# An antibody Fv against a Gemmatimonadota RNA-binding protein

The target is an RNA-binding protein from Gemmatimonadota, or possibly one domain of it. Its site is mostly helical, mixing nonpolar and charged side chains beside a short loop.

Target sequence: MPNGPDSPERLADLLTQFLKRSGIDARVKQAAVLEQWGALVGPQIAAVTRPLSITEDGTLFVAVRSHTWMSELTMMERELLASINRITGDKPIHRLRWTLMR

Starting Fv: VH: EVQLVESGGALVQPGRSLRLSCAASGFTFSNDIMHWVRQAPGKGLEWVSGIIGNGNLAGYADSVKGRFTISRDNAKNSLYLQVNSLRAEDTALYYCVKTVLNPDGEDPYDGVFQYWGQGTLVTVSS VL: DIVMTQFPLSLPVTPGEPASISCRSSQSLVLSEGVSYLDWYLQKPGQSPQLLIYLGSNRASGVPDRFSGSGSGTDFTLKISRVEAEDVGVYYCMQTLRGRTFGQGTRLEIK

Here is the predicted structure of the unmutated complex.
Amino acid sequence: MPNGPDSPERLADLLTQFLKRSGIDARVKQAAVLEQWGALVGPQIAAVTRPLSITEDGTLFVAVRSHTWMSELTMMERELLASINRITGDKPIHRLRWTLMR
Amino acid sequence: EVQLVESGGALVQPGRSLRLSCAASGFTFSNDIMHWVRQAPGKGLEWVSGIIGNGNLAGYADSVKGRFTISRDNAKNSLYLQVNSLRAEDTALYYCVKTVLNPDGEDPYDGVFQYWGQGTLVTVSS
Amino acid sequence: DIVMTQFPLSLPVTPGEPASISCRSSQSLVLSEGVSYLDWYLQKPGQSPQLLIYLGSNRASGVPDRFSGSGSGTDFTLKISRVEAEDVGVYYCMQTLRGRTFGQGTRLEIK
Repeated sequence: MPNGPDSPERLADLLTQFLKRSGIDARVKQAAVLEQWGALVGPQIAAVTRPLSITEDGTLFVAVRSHTWMSELTMMERELLASINRITGDKPIHRLRWTLMR
Repeated sequence: EVQLVESGGALVQPGRSLRLSCAASGFTFSNDIMHWVRQAPGKGLEWVSGIIGNGNLAGYADSVKGRFTISRDNAKNSLYLQVNSLRAEDTALYYCVKTVLNPDGEDPYDGVFQYWGQGTLVTVSS
Repeated sequence: DIVMTQFPLSLPVTPGEPASISCRSSQSLVLSEGVSYLDWYLQKPGQSPQLLIYLGSNRASGVPDRFSGSGSGTDFTLKISRVEAEDVGVYYCMQTLRGRTFGQGTRLEIK
């Protein structure tokens, strides 16, 4: 009886729909960027950066090791965003903002 | 000593393609971010494209996006620019440019565009 | 996009006299740490560009101390305390904060 009104699969469906309607699901997919950073940007960039936070309007703040890397990564921002957004679904990251690591 | 030697520039008709090359020596090529910068005759400098050390991320100026492709072969210490669908406004001297990545320690910023080749001339004319 | 504007576009000077070149950006080139993302380059006649100043005011290796960079925010100045004949060429500023954009260049000539 997997499709009964109280089955675990039915409850999971209702929970998924609730999270999507409330916008929590999209926000969770955005936040996964922080956990999957290395896979999204590759090892060279991951070694010199640390993702900090994502605002509701889709701004991702990233700490970077040096002035040189900051300048280089800003030149490739569009392509970097495309890599990051492989996992964000309906609520993409729209822009990067950089700061230097301390 | 760092050396960057460009080649592949030619006189071509609009709509044709060329492959520009840059032979690099005197440094560990795979560690450094490489760029192409161009200069139209009698004009200023314009950044064209850049590529990170392992080749997995590249950027392009809007004026060349979709027509130009930057690539590198780290085994051959070579940087490339495939220039397709050439237009008259692409006529320029194309420079290969190296940045210096942050070396170990203190304030070692050596400038973004530290070493430049001599350039290879692309002329697009009917 | 950040627009870089240089002035003057042409600068005739007498050897031994000072020279000053201005560069203005359409947006601030300073992050919260006070560092200016602005470089200066010199292209001598028939040569490739060479770096003079990086991050607003730091002289690149081998650049004589008669060259100095100053300014912050949107207004930057390159100064040459005593112009020499080998200083002839075109000077470019370049912002490095968001992508890379050159100014139009300032041609320095001996009068």

Binder residues are marked heavy or light, and all others belong to the target. Numbering runs sequentially along each chain, without an antibody scheme. Every structure and effect on binding comes from computation, not experiment. Each mutant is made from, and compared with, the best design so far: the incumbent.

## 1. Heavy N102→H + light R98→Y

Heavy N102→H + light R98→Y probably leaves the binder holding the target more tightly. Light R98 pairs with E77 but also lies near the like-charged R97; tyrosine gives up both and only grazes T74. Heavy 102 shifts its faint contact from S66 to W69. Relief of repulsion may help, though neither mutation is tested alone. This mutant becomes the incumbent.

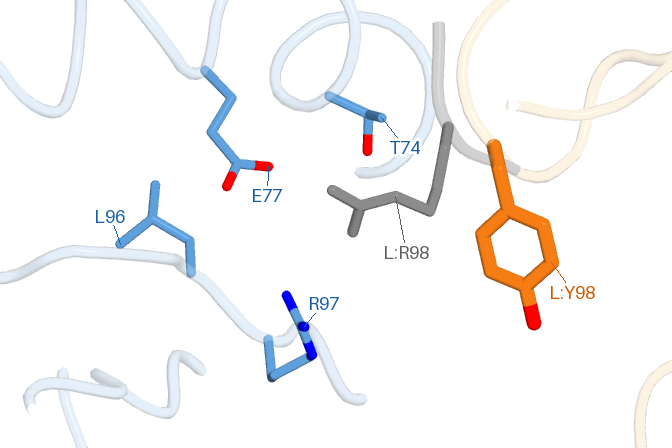
Light R98→Y near target T74, E77, L96 and R97, with the old side chain gray, the new one orange and target residues blue. Throughout, dashed lines are the polar contacts of just the one model drawn; the text goes by what most predictions agree on, which may be fewer bonds.

## 2. Heavy D104→E + heavy D110→H

Predicted binding under heavy D104→E + heavy D110→H is severely impaired. In CDR-H3, heavy D104 brushes R65 and S66, while heavy D110 makes a backbone hydrogen bond with T68. Larger residues may disturb the loop, but the mutant cannot be placed reliably, so the cause is uncertain.

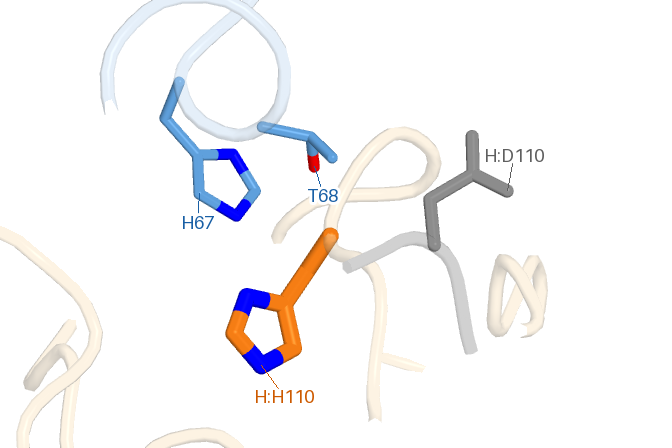
Heavy D110→H laid onto the earlier pose, beside target H67 and T68.

## 3. Heavy I52→Y + heavy A58→L

If heavy I52→Y + heavy A58→L is applied, binding is expected to fall sharply. Heavy I52 rests against I45 and M76, and heavy A58 skims M76 and E79. No trustworthy complex emerges, perhaps because CDR-H2 lacks room for the added bulk.

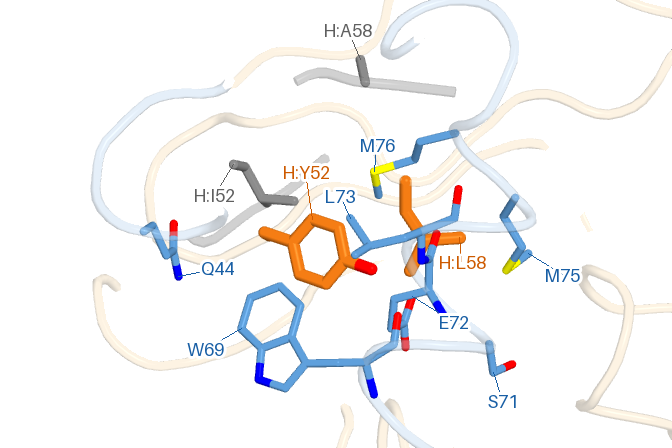
Heavy I52→Y + heavy A58→L laid onto the earlier pose, near target Q44, W69, E72, M75 and M76.

## 4. Heavy G59→N + heavy G105→E

The modelled interaction of heavy G59→N + heavy G105→E loses much strength against the incumbent. Heavy G59 lies close to M75, M76 and E79, and heavy G105 to S66. Glycine permits close approach and unusual backbone angles, either of which could matter; the mutant's placement is too uncertain to tell.

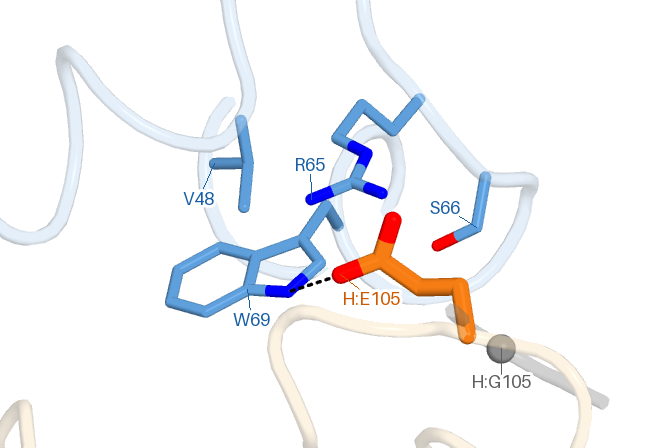
Heavy G105→E near target V48, R65, S66 and W69.

## 5. Heavy D104→S + heavy G111→S

I'd call heavy D104→S + heavy G111→S a major loser for predicted binding. The original residues make only glancing contacts, heavy D104 with R65 and S66, heavy G111 with T68. Again no dependable binding geometry appears, hinting that CDR-H3 shape matters beyond its direct contacts.

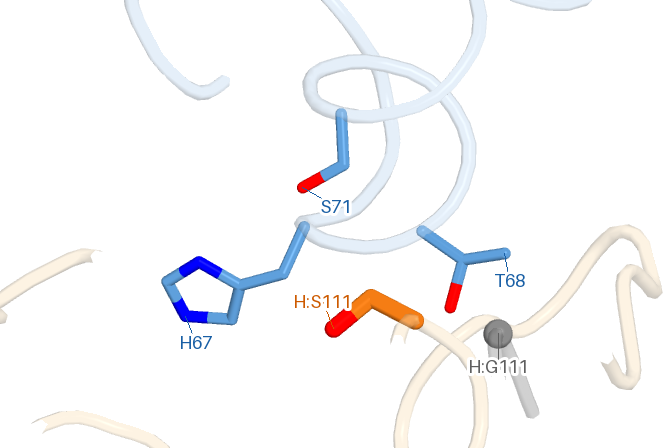
Heavy G111→S near target H67, T68 and S71.

## 6. Heavy L57→F

Heavy L57→F probably tightens the binder's grip. Leucine at this CDR-H2 position meets M76, E79 and L80; phenylalanine keeps these and extends to V41, I45 and S83. The broader ring appears to fill a largely hydrophobic pocket between helices. Heavy H102 also gains a backbone hydrogen bond with W69. The mutation is carried forward.

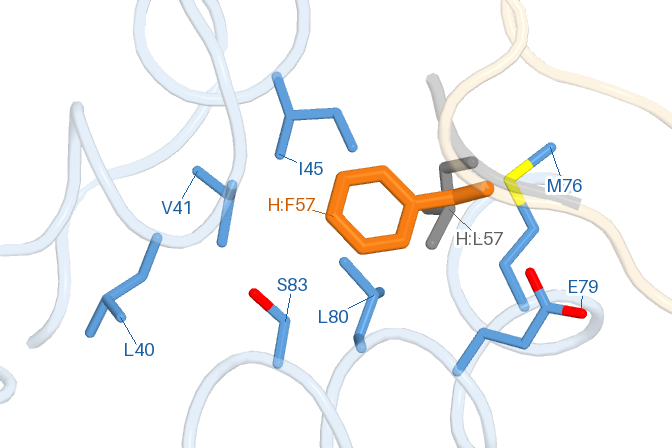
Heavy L57→F among target L40, V41, I45, M76, E79, L80 and S83.

## 7. Heavy G53→N + heavy L101→F

Computed binding under heavy G53→N + heavy L101→F is greatly impaired. Heavy N53 hydrogen-bonds to Q44, which glycine only grazes. However, heavy F101 keeps only W69 of leucine's contacts with T68 and W69, and heavy H102 loses its bond to W69. The new hydrogen bond may not repay a poorer fit.

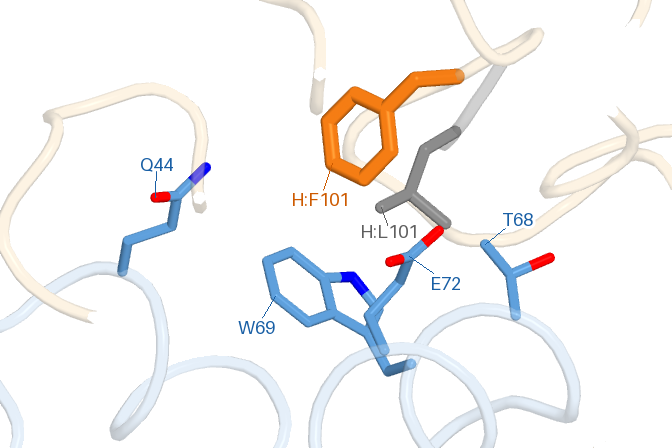
Heavy L101→F near target Q44, T68, W69 and E72.

## 8. Heavy Y109→D + heavy Q114→N

If heavy Y109→D + heavy Q114→N is applied, binding is predicted to go up. Neither CDR-H3 position touches the target consistently, before or after, so direct contacts do not explain the gain. Elsewhere, light V35 and light Y37 engage H67, and light Y37 meets M70, while heavy D110 loses its bond to T68. The effect may be indirect, through loop shape. Both mutations join the incumbent.

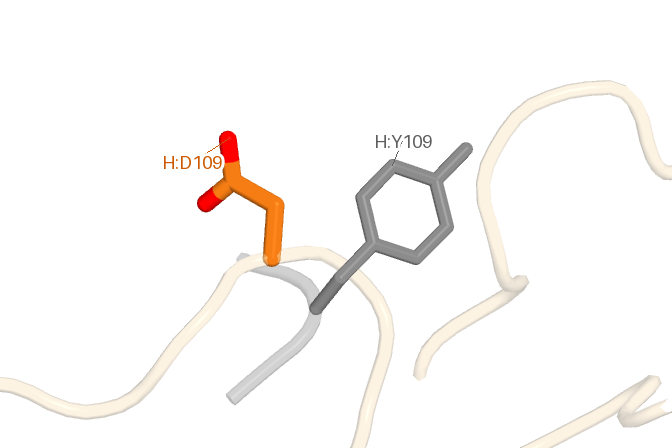
Heavy Y109→D, with no target residue close enough to draw.

## 9. Heavy F57→Y

The modelled interaction of heavy F57→Y is far weaker than the incumbent's. Tyrosine keeps the ring's contacts and adds hydrogen bonds to S83 and the L40 backbone. Since only a hydroxyl differs, the likely cost is crowding, or stripping water from a polar group in a greasy pocket. Phenylalanine stays.

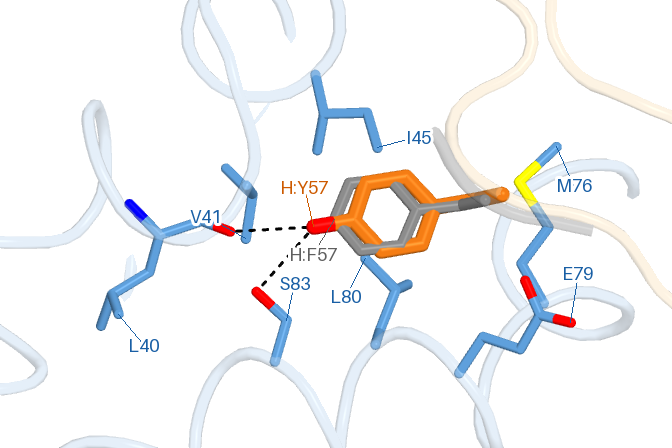
Heavy F57→Y among target L40, V41, I45, M76, E79, L80 and S83.

## 10. Heavy L101→A + heavy P108→D

I'd call heavy L101→A + heavy P108→D a loser for predicted binding. Heavy L101 spans T68, W69 and E72, whereas alanine reaches only W69. Aspartate at heavy 108 gives up proline's contact with T68. New hydrogen bonds elsewhere, including heavy T99 to E72, apparently fail to replace the lost packing.

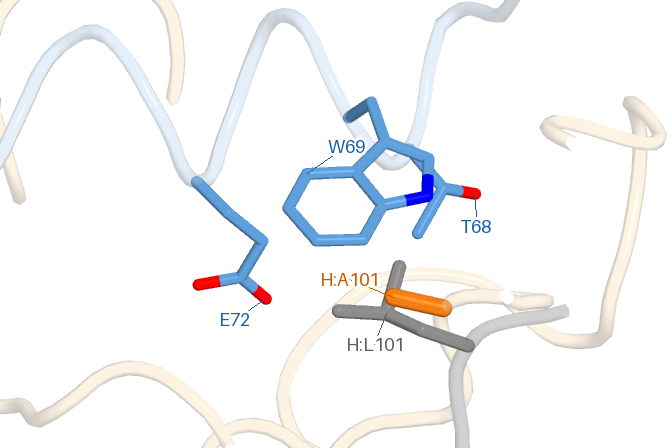
Heavy L101→A beside target T68, W69 and E72.

## 11. Heavy L101→A + heavy G105→S

Heavy L101→A + heavy G105→S probably loosens the binder's grip. Alanine again loses T68 and E72, although it gains a backbone hydrogen bond with W69 as heavy H102 loses one. Serine at heavy 105 forfeits glycine's backbone bond with S66. Either mutation could be responsible.

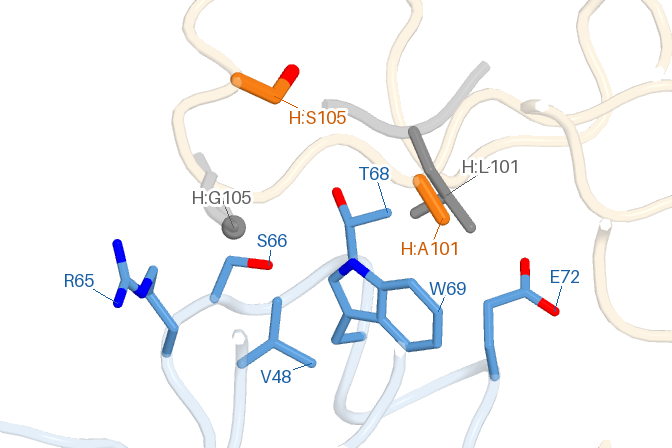
Heavy L101→A + heavy G105→S near target V48, R65, S66, T68, W69 and E72.

## 12. Heavy I52→D + heavy D107→S

Predicted binding under heavy I52→D + heavy D107→S is impaired. Heavy D52 loses I45 and puts a charge against nonpolar M76. Heavy D107 nestles against S66 and H67, hydrogen-bonding to the H67 and T68 backbone and the T68 side chain; serine keeps none of this. Both losses plausibly contribute.

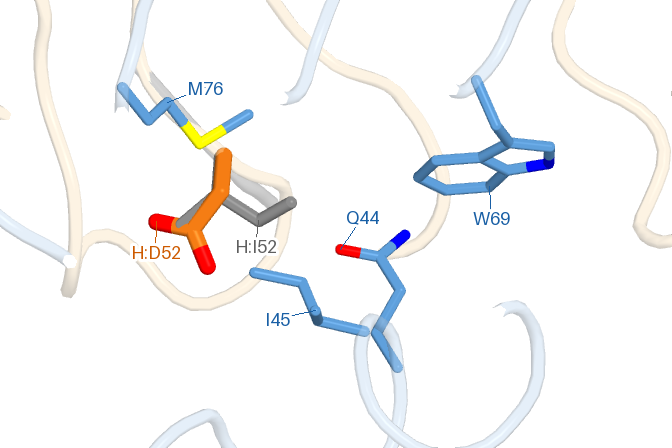
Heavy I52→D near target Q44, I45, W69 and M76.

## 13. Heavy P108→D + light E33→D

If heavy P108→D + light E33→D is applied, binding is expected to go down. Light D33 reaches L100, where glutamate has no stable contact, but a carboxylate is a poor partner for leucine. Heavy 108 again lets go of T68. The two effects cannot be separated.

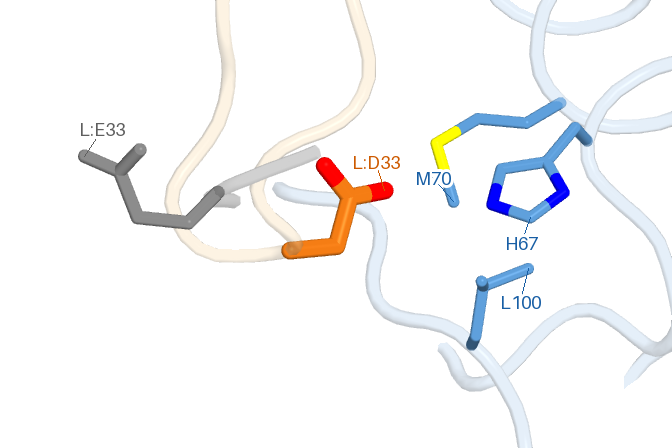
Light E33→D near target H67, M70 and L100, with the old binder laid onto the new pose.

## 14. Heavy I52→L + heavy F57→V

The computed interaction of heavy I52→L + heavy F57→V falls far below the incumbent's. Heavy L52 retains I45 and M76, but heavy V57 reaches only M76 and L80, and heavy A58 loses its backbone bond with E79. An underfilled pocket is the likelier explanation, though the leucine is not tested alone.

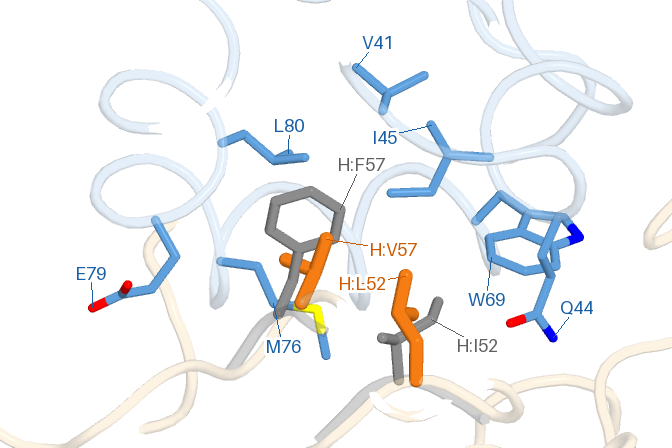
Heavy I52→L + heavy F57→V near target V41, I45, M76, E79 and L80.

## 15. Heavy G105→S + heavy D110→G

I'd count heavy G105→S + heavy D110→G as a loss for predicted binding. Heavy G110 merely brushes T68, where aspartate now has no lasting contact. As in mutant 11, the backbone bonds from heavy 105 to S66 and heavy H102 to W69 disappear, suggesting that the loop relies on glycine at heavy 105.

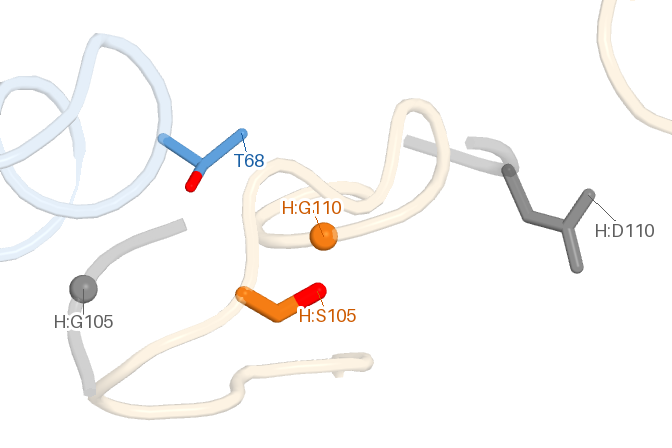
Heavy G105→S + heavy D110→G near target T68, with the old binder laid onto the new pose.

## 16. Heavy I33→V + heavy P108→D

Heavy I33→V + heavy P108→D probably leaves binding about as tight as before. In CDR-H1, valine keeps E72 but loses W69, and heavy 108 loses T68. Meanwhile, heavy S30 and heavy N54 replace heavy N31 as partners of Q44, possibly compensating. Heavy P108 therefore seems dispensable in this setting, but the incumbent stands.

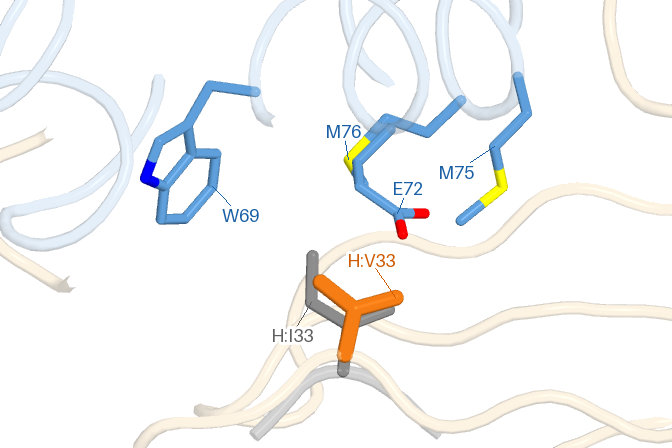
Heavy I33→V near target W69, E72, M75 and M76.

## 17. Heavy A58→L + light L31→N

Modelled binding under heavy A58→L + light L31→N is badly impaired. Heavy L58 presses against E79 without alanine's backbone hydrogen bond, while polar light N31 retains little of leucine's contact with M70. Both mutants carrying heavy L58 fare very poorly, suggesting limited room, although each has a second mutation.

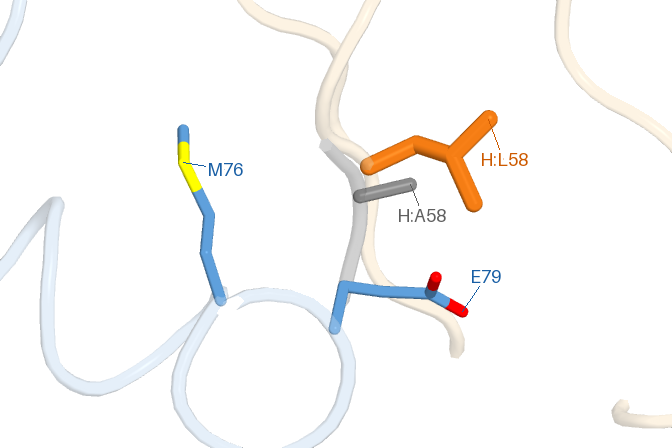
Heavy A58→L beside target M76 and E79.

## What the target wants

The best design is mutant 8, carrying heavy L57→F + heavy N102→H + heavy Y109→D + heavy Q114→N + light R98→Y. Its interface is modelled with confidence, and its predicted binding is far better than the starting design's.

Final Fv: VH: EVQLVESGGALVQPGRSLRLSCAASGFTFSNDIMHWVRQAPGKGLEWVSGIIGNGNFAGYADSVKGRFTISRDNAKNSLYLQVNSLRAEDTALYYCVKTVLHPDGEDPDDGVFNYWGQGTLVTVSS VL: DIVMTQFPLSLPVTPGEPASISCRSSQSLVLSEGVSYLDWYLQKPGQSPQLLIYLGSNRASGVPDRFSGSGSGTDFTLKISRVEAEDVGVYYCMQTLYGRTFGQGTRLEIK

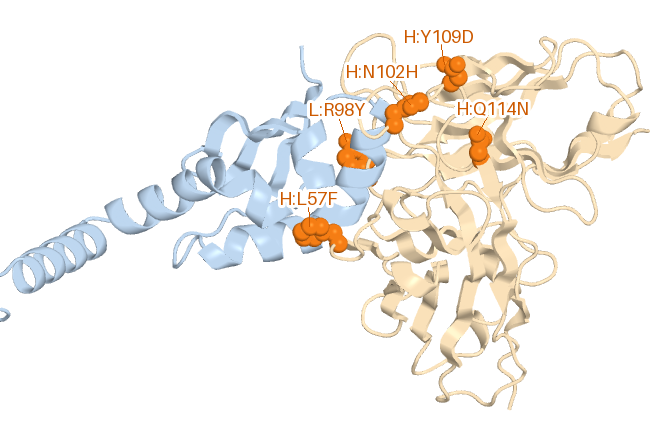
The final complex, with the target pale blue, the binder pale orange and side chains that differ from the start as orange spheres.

The clearest preference in the predictions is a large, nonpolar ring at heavy 57, between V41, I45, M76 and L80. Phenylalanine outperforms both the smaller leucine and the hydroxyl-bearing tyrosine.

Paired mutations give more tentative guidance. They favor aliphatic side chains at heavy I52 against I45 and M76, heavy L101 against W69, and light L31 against M70, with a small residue at heavy 58. Along S66 to T68, they favor a flexible heavy G105 and a hydrogen-bonding carboxylate at heavy D107.

Other anchors go untested: heavy H35 and light R100 give E72 polar and positive partners, heavy W47 covers M75, light Y37 bonds to H67, and light T96 bonds to S71.

The predictions argue against polar groups on the hydrophobic patches, added bulk at heavy 52 or 58, and replacing the glycines of CDR-H2 and CDR-H3. They reward an extra hydrogen bond less reliably than a well-filled pocket.